# Fitting a nanobody to the helical face of a DUF4214 protein

The nanobody covered a mostly helical surface of its target, a DUF4214 domain-containing protein from Thermotogales. Aliphatic and aromatic side chains formed a hydrophobic patch there, with acidic and basic residues alongside. Every structure and binding outcome described here came from a computational prediction, and none was measured experimentally.

Target sequence: MEELKAIASACITDNRIYEIVYTISRMSEGDLQNFRSKVVGYFMARNSPEDMEAYKFYKIILEDENAKKVLELYEEIKNRKGQ

Starting nanobody: EVQLVESGGGVVQPGGSLRLSCAASGFTLSGYFLYWYRQAAGIERELIASIGIEDFILYVDSVKGRFTISRDNSENTMYLQMNSLRAEDTGLYYCAAITIKRGRGGGSYWGQGTLVTVSS

Computed backbone of the complex, before any changes:
Amino acid sequence: MEELKAIASACITDNRIYEIVYTISRMSEGDLQNFRSKVVGYFMARNSPEDMEAYKFYKIILEDENAKKVLELYEEIKNRKGQ
Amino acid sequence: EVQLVESGGGVVQPGGSLRLSCAASGFTLSGYFLYWYRQAAGIERELIASIGIEDFILYVDSVKGRFTISRDNSENTMYLQMNSLRAEDTGLYYCAAITIKRGRGGGSYWGQGTLVTVSS
Repeated sequence: MEELKAIASACITDNRIYEIVYTISRMSEGDLQNFRSKVVGYFMARNSPEDMEAYKFYKIILEDENAKKVLELYEEIKNRKGQ
Repeated sequence: EVQLVESGGGVVQPGGSLRLSCAASGFTLSGYFLYWYRQAAGIERELIASIGIEDFILYVDSVKGRFTISRDNSENTMYLQMNSLRAEDTGLYYCAAITIKRGRGGGSYWGQGTLVTVSS
């Protein structure tokens, strides 16, 4: 997915994105569903451009197993640099 | 000036308890993912606990049931209560505050660490 590749590339250059993706990747499915609800609640009344951009990030990374897929892509990108 | 400062580390016997603090100045902790990491000698640092937006809490399995993370927004401080300490808990403990949003400090702040030694 183009979005997941973009996030994986961002993890290379921005350690804070990596740390958040890593934390989410460690959640069980139950934890993940619970966290999705909290994210929706947190952003419901927040409309600044920064908040809208943050919410878009969370919508992508919290869906399916996208955090784990991003870390797989991240590792692939790092390994290609070695060649 | 913007800082995260850890305190509360020390030497304790196995089975003992310590309470770590992570105090923020120059910014507010609300809206950040807050993390505790530890790093033993010769090992990469490891995440051990986090408290996220709306106080969502996550622990790694090795500390579940023994460690408790919490946040007091009125004191702008995060805590880690460590009980039933073991020799393998020895290491440098440090905190971080990270958000995906842009802000002062580039969206992250890191402490320098507080040393915990568990020895008999």

Residues are numbered sequentially along each chain, not by an antibody scheme. At the start, CDR1 lay against target I20, T23, F35 and Y58, while CDR2 covered the target's stretch from M27 to Y42. CDR3 reached from the region of target R16 to that of target D51 and A54, and the binder's framework residues Y37 and W110 met target E19.

## Trial 1: S50D

Binder S50, in CDR2, only grazed target T23. Changing it to aspartate was predicted to impair binding severely. The variant could not be placed reliably on the target, so there were no new contacts to interpret. A carboxylate here may have had to shed water without gaining a charged partner.

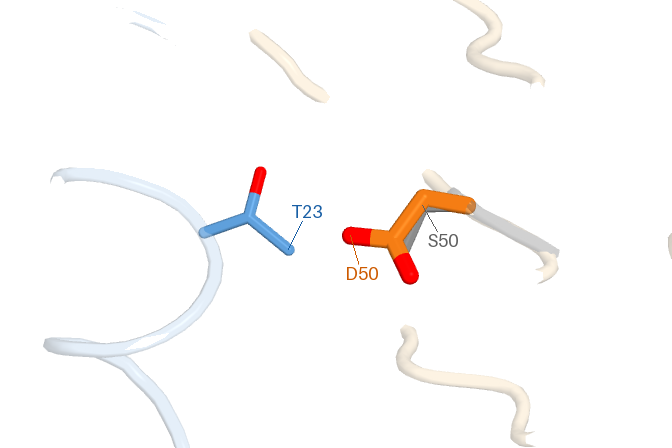
S50D beside target T23, with the variant laid onto the earlier design's pose, the old side chain in gray, the new one in orange and the target residue in blue. The close-ups each come from a single predicted structure, whose polar contacts are dashed; the text counts only contacts that most of the models share.

## Trial 2: F56H and I98R

In CDR2, F56 rested against target M27, D31, N34, F35 and K38, and in CDR3, I98 lay on target R16, E19 and I20. With histidine and arginine in their places, predicted binding was greatly reduced, and no dependable complex emerged. Both changes made hydrophobic contacts polar, and the arginine may also have repelled target R16, but their effects could not be separated.

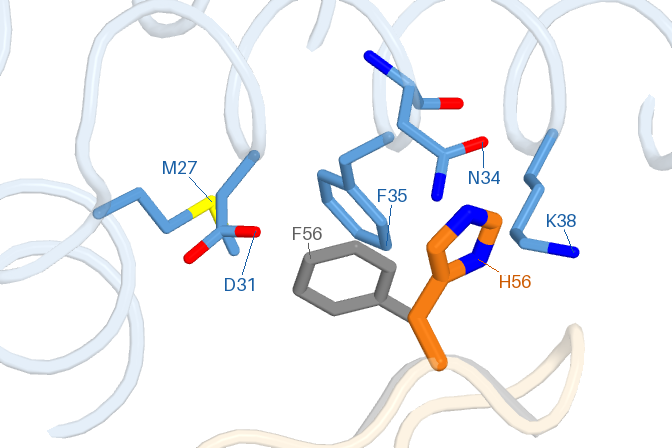
F56H, laid onto the earlier design's pose, among target M27, D31, N34, F35 and K38.

## Trial 3: I100L and G107S

Both changes fell in CDR3. I100 nestled among target I17, I20, A54, F57 and Y58, with its backbone hydrogen-bonded to target R16, which binder G107 just brushed. The pair was predicted to be harmful, and the binder's position became uncertain. Leucine's different branching may have fitted the patch less well, or serine may have restricted a loop that relied on glycine's flexibility.

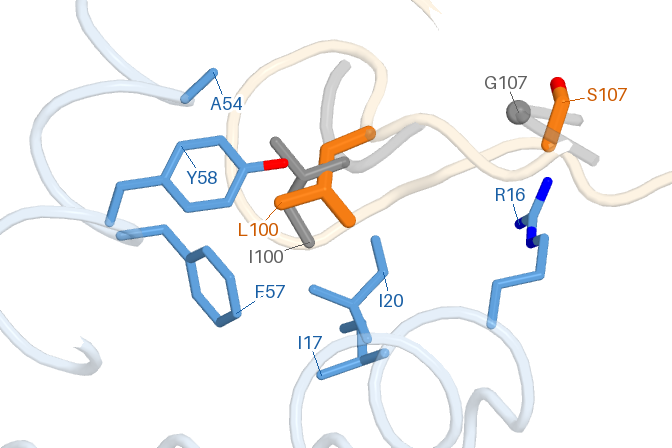
I100L and G107S with target R16, I17, I20, A54, F57 and Y58.

## Trial 4: E54L

Leucine replaced E54 of CDR2, which had lain along target K38 and Y42. Predicted binding was reduced. Without a trustworthy model of the complex the reason stayed open, though glutamate probably suited the neighborhood of a positively charged lysine better than a purely hydrophobic side chain did.

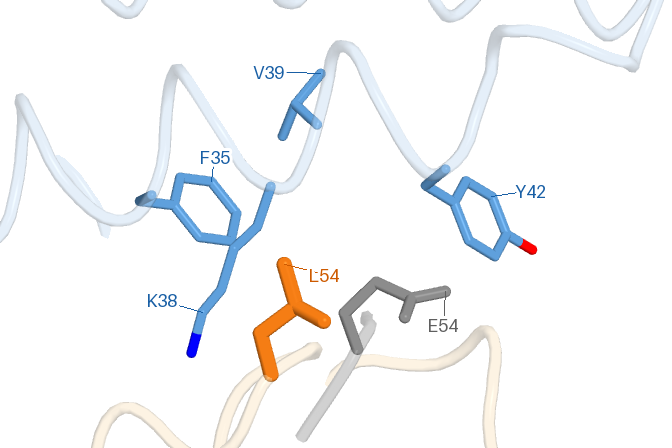
E54L near target F35, K38, V39 and Y42.

## Trial 5: I100F

This trial changed binder I100 alone, putting phenylalanine where isoleucine had met target I17, I20, A54, F57 and Y58. The change was predicted to be very harmful and left the binding mode unresolved. The ring was plausibly too bulky for the site. Together with trial 3, this suggested that shape mattered here as well as hydrophobicity.

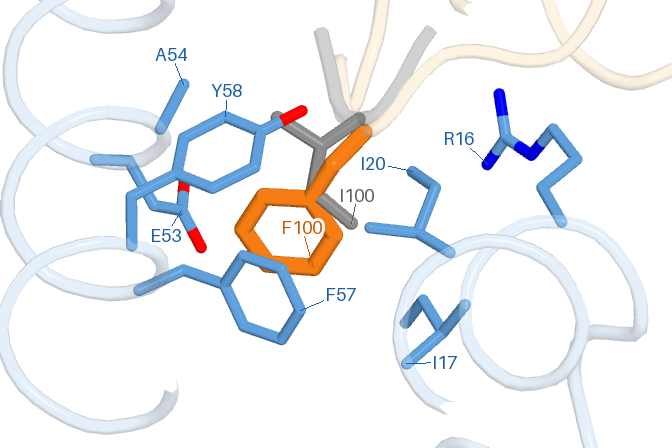
I100F among target R16, I17, I20, A54, F57 and Y58.

## Trial 6: I53V

I53 of CDR2 leaned on target Y42. Shortening it to valine was predicted to impair binding, and the nanobody no longer settled into a clear orientation. Since valine keeps the branching but has one carbon fewer, the full reach of isoleucine was probably needed against this aromatic surface.

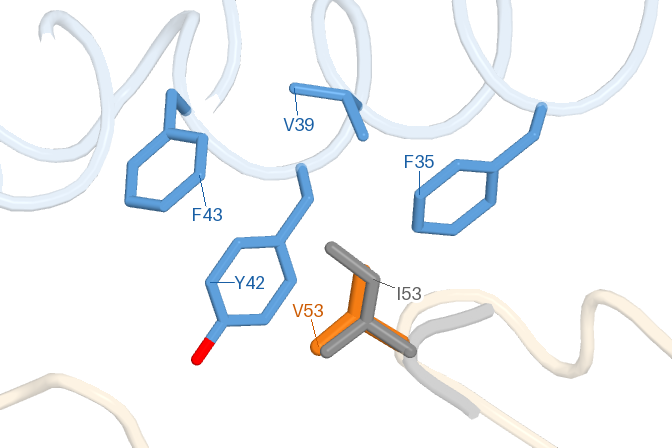
I53V facing target F35, V39, Y42 and F43.

## Trial 7: Y35A

Binder Y35, in CDR1, both lay against target T23 and hydrogen-bonded to it. With alanine there, predicted binding was reduced, and the modelled complex was too uncertain to read. The simplest explanation was that a methyl group could replace neither the ring's surface nor the hydroxyl's hydrogen bond.

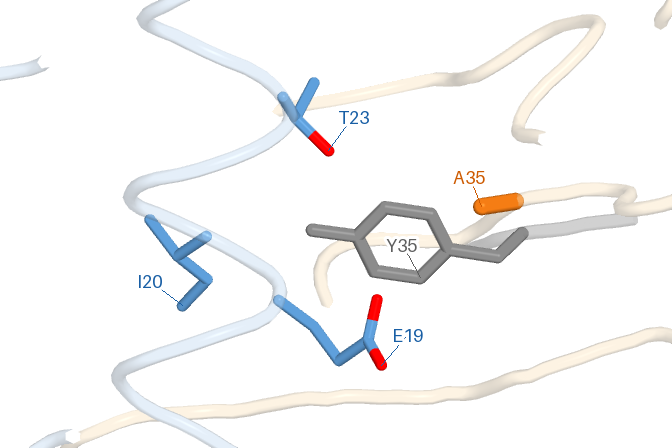
Y35A with target E19, I20 and T23.

## Trial 8: G106W

G106 of CDR3 used its backbone to hydrogen-bond to target R16. Tryptophan at this position was predicted to be harmful, with no reliable placement of the binder. The large ring may have crowded the target or forced the loop out of a shape that glycine allowed. The starting sequence remained the best design so far.

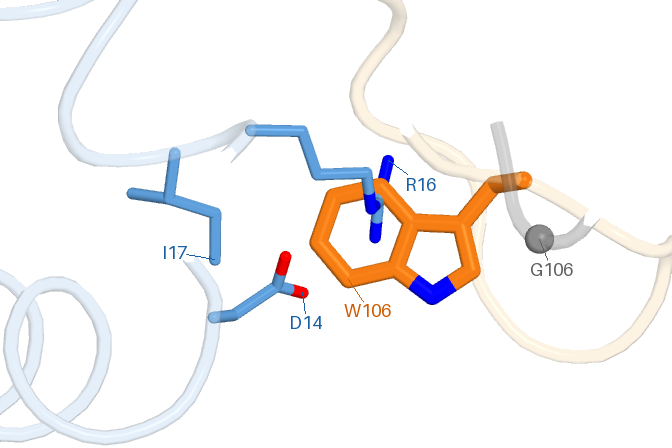
G106W, laid onto the earlier design's pose, near target D14, R16 and I17.

## Trial 9: G52L and K101R

G52 of CDR2 had no consistent contact with the target, whereas K101 of CDR3 lay against target E50 and A54 and formed a salt bridge with target D51. Together, the two changes were predicted to improve binding, and both were carried forward.

The new L52 reached target T23 and F35. R101 kept the salt bridge and added a hydrogen bond from its backbone to target R16. Leucine plausibly filled a gap over the hydrophobic patch, although this trial could not assign the gain to either change.

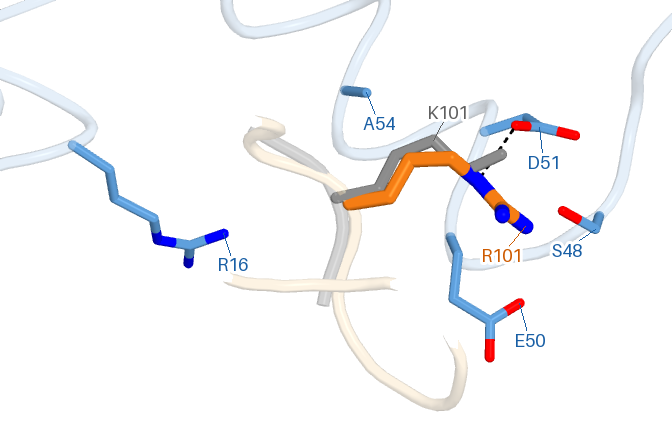
K101R with target R16, S48, E50, D51 and A54.

## Trial 10: L52I and R101Q

Isoleucine replaced binder L52, which touched target T23 and F35, and glutamine replaced binder R101, the partner of target D51 and R16. Predicted binding was essentially unchanged, and neither change was kept.

I52 retained only target F35, while Q101 hydrogen-bonded to target D51 and touched target F43 and A54. Elsewhere, binder R102 gained a backbone hydrogen bond to target R16, and binder R104 reached target T13 and D14. Against that, binder I53 lost target Y58, and binder E54 and F56 lost target K38. The gains in CDR3 may have offset the losses in CDR2.

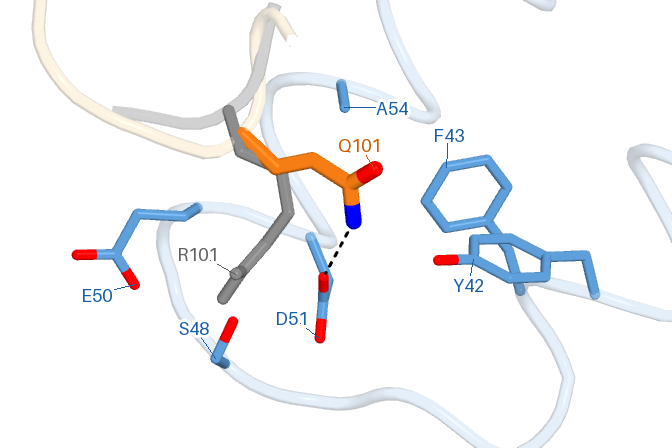
R101Q among target Y42, F43, E50, D51 and A54.

## Trial 11: R101Q

Here binder L52 stayed, and only R101, with its salt bridge to target D51 and backbone bond to target R16, was changed. Glutamine was predicted to be harmless but no real help, so arginine remained. Q101 hydrogen-bonded to target Y42 and D51 and rested on target A54, apparently an even exchange for the charged interaction.

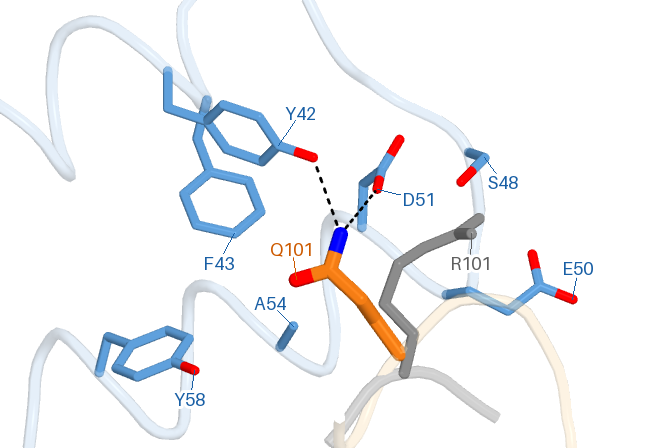
R101Q with target Y42, F43, D51, A54 and Y58.

## Trial 12: T99V

T99 of CDR3 hydrogen-bonded through its backbone to target R16. Valine, similar in shape but lacking the hydroxyl, was predicted to impair binding. V99 made only glancing contact with target R16, and the neighboring binder I100 came away from target A54. Because the lost bond belonged to the backbone, threonine probably acted indirectly by supporting the loop's conformation.

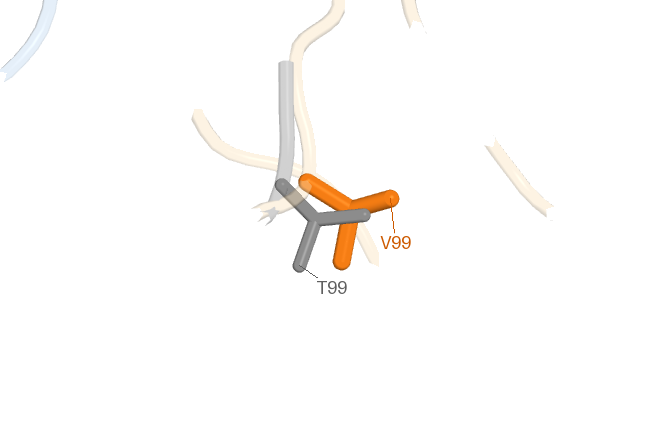
T99V, with no target residue close enough to be drawn.

## Trial 13: S50N and G107Y

Binder S50 and G107 made only marginal contact, with target T23 and R16 respectively. When they became asparagine and tyrosine, predicted binding was sharply reduced, and no convincing arrangement of the two proteins was found. Either change could have been responsible. As in trials 1 and 3, larger residues had replaced small ones, perhaps where there was little spare room.

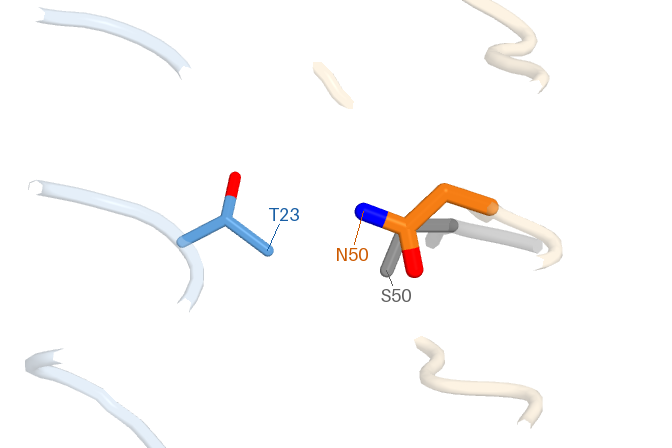
S50N beside target T23.

## Trial 14: F56W

Tryptophan enlarged the aromatic side chain at binder position 56, where phenylalanine contacted target M27, D31, N34, F35 and K38. This was predicted to be strongly harmful, and the resulting complex was too doubtful to supply contacts. A site that accommodated a single ring may have been unable to take the wider indole.

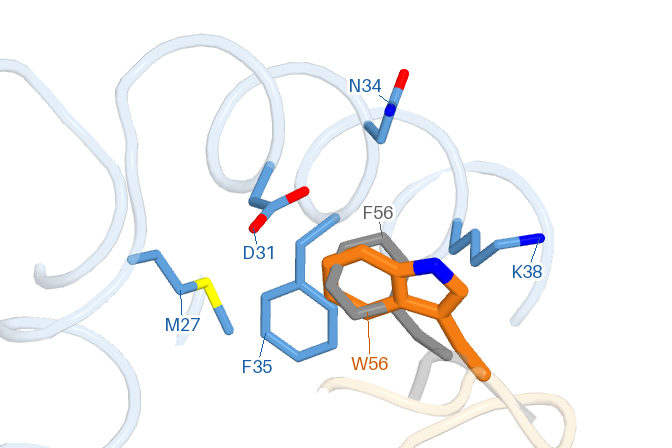
F56W among target M27, D31, N34, F35 and K38.

## Trial 15: F33V

F33 of CDR1 sat against target I20, F35 and Y58. Changing it to the smaller valine was predicted to be helpful, and this variant became the best design so far.

V33 merely skimmed target Y58, and binder F56 lost its contact with target K38, so the contacts did not explain the gain. One possibility was that the phenylalanine had crowded the interface, where binder L52 now also met target F35.

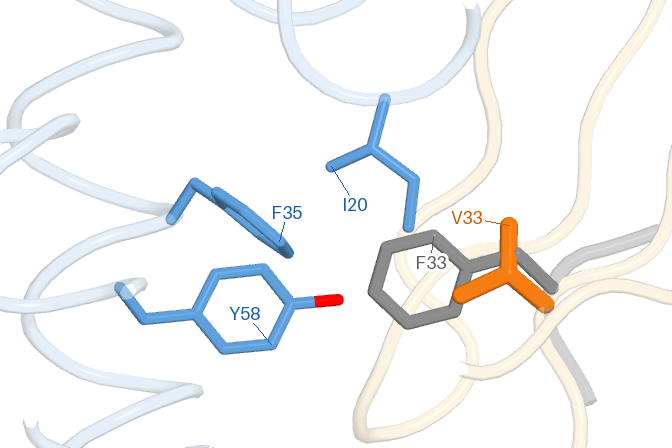
F33V facing target I20, F35 and Y58.

## Trial 16: F56E

Binder F56 now lay on target M27, D31, N34 and F35. With glutamate in its place, predicted binding was reduced.

E56 formed a salt bridge with target K38, hydrogen-bonded to target N34 and still touched target F35. However, it lost target M27 and brought its negative charge close to target D31. That repulsion and the missing ring likely outweighed the new polar interactions, consistent with phenylalanine being favored over every alternative tried here.

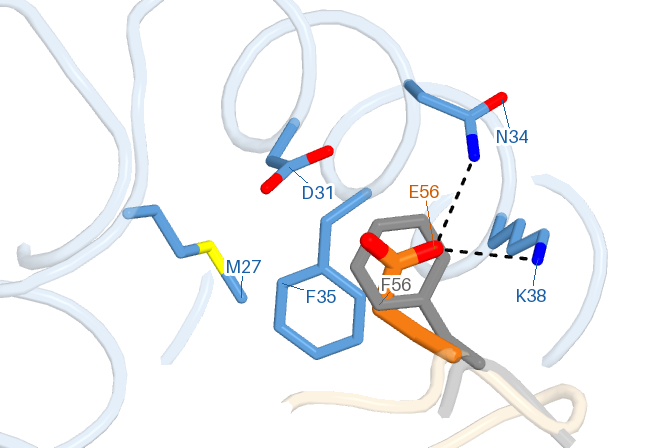
F56E with target M27, D31, N34, F35 and K38.

## Trial 17: R101Q alongside V33

In the design carrying V33, binder R101 hydrogen-bonded to target S48, lay against target E50 and D51, and formed a salt bridge with the latter. Changing it to glutamine was predicted to improve binding, and the change was kept.

Q101 hydrogen-bonded to target Y42 and D51 and rested on target F43 and A54. Binder R102 gave up its contact and salt bridge with target E53 and gained a backbone hydrogen bond to target R16. The same change had been neutral in trial 11, when the binder still had F33, so the smaller valine may have let CDR3 settle in a way that favored glutamine.

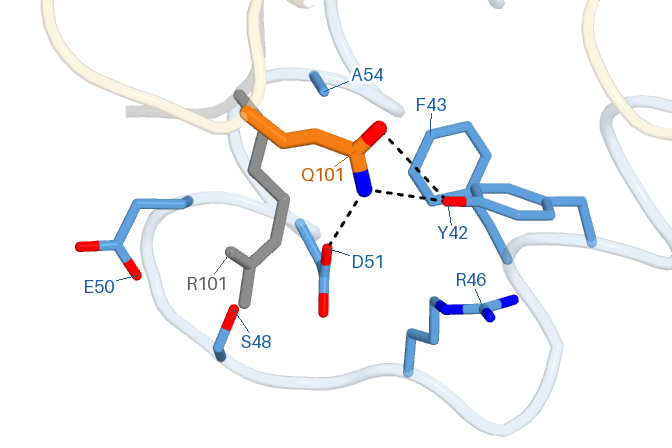
R101Q among target Y42, F43, S48, E50, D51 and A54.

## Trial 18: I53A

In the best design so far, I53 of CDR2 was surrounded by target F35, V39, Y42, F43 and Y58. Cutting it back to alanine was predicted to impair binding greatly.

A53 made only faint contact with target F35 and K38. Binder Q101 also lost target Y42 and F43, and binder R102 lost its bond to target R16, although binder Y35 gained contact with target E19 and a hydrogen bond to its backbone. As valine had suggested, isoleucine probably filled a hydrophobic hollow, and it may also have helped hold CDR3 in position.

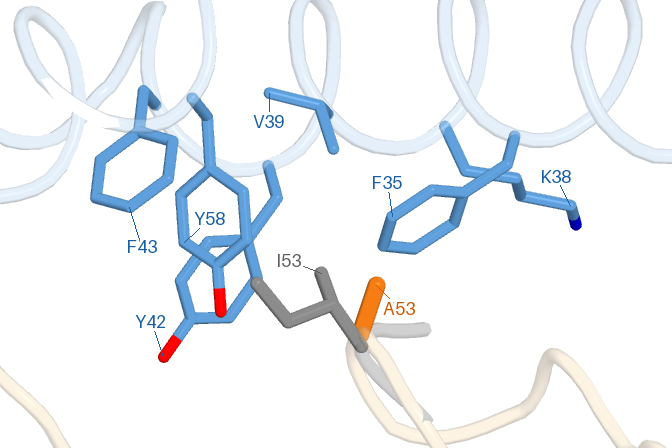
I53A with target F35, K38, V39, Y42, F43 and Y58.

## The design with F33V, G52L and K101Q

The best design overall came from trial 17. Its predicted binding was greatly improved over the start, and its interface was modelled with confidence.

Final nanobody: EVQLVESGGGVVQPGGSLRLSCAASGFTLSGYVLYWYRQAAGIERELIASILIEDFILYVDSVKGRFTISRDNSENTMYLQMNSLRAEDTGLYYCAAITIQRGRGGGSYWGQGTLVTVSS

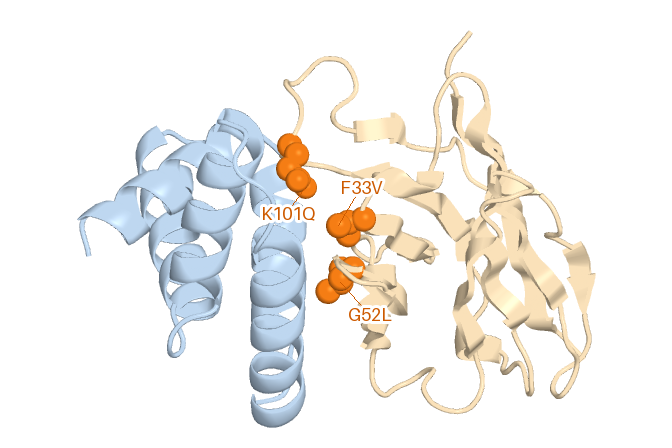
The whole final complex, with the target in pale blue, the binder in pale orange and the side chains that differ from the start as orange spheres.

## What this target wants from a binder

The predictions favored closely fitted hydrophobic side chains: isoleucine at binder position 53 among the target's aromatic rings, phenylalanine at 56 against target M27 and F35, and isoleucine at 100 against target I20, F57 and Y58. Binder L52 and I98 extended that surface, though neither was tested alone. At binder position 33, valine was preferred to phenylalanine in a design that carried L52.

Around this core, the predictions favored binder Y35 hydrogen-bonding to target T23, glutamate at binder position 54 beside target K38, and T99 in a CDR3 whose backbone engaged target R16. Once V33 was present, they also favored glutamine at binder position 101, linking target Y42 and D51. The framework residues Y37, R45 and W110 met target E19 in the final model but were never varied.

The changes to avoid, on these predictions, were shortening binder I53 or Y35, putting bulkier rings at 56 or 100, and placing a negative charge beside target D31. Every variant that enlarged binder S50, G106 or G107 was also predicted to bind less well, though some carried a second change, so small residues remained the safer choice at those positions.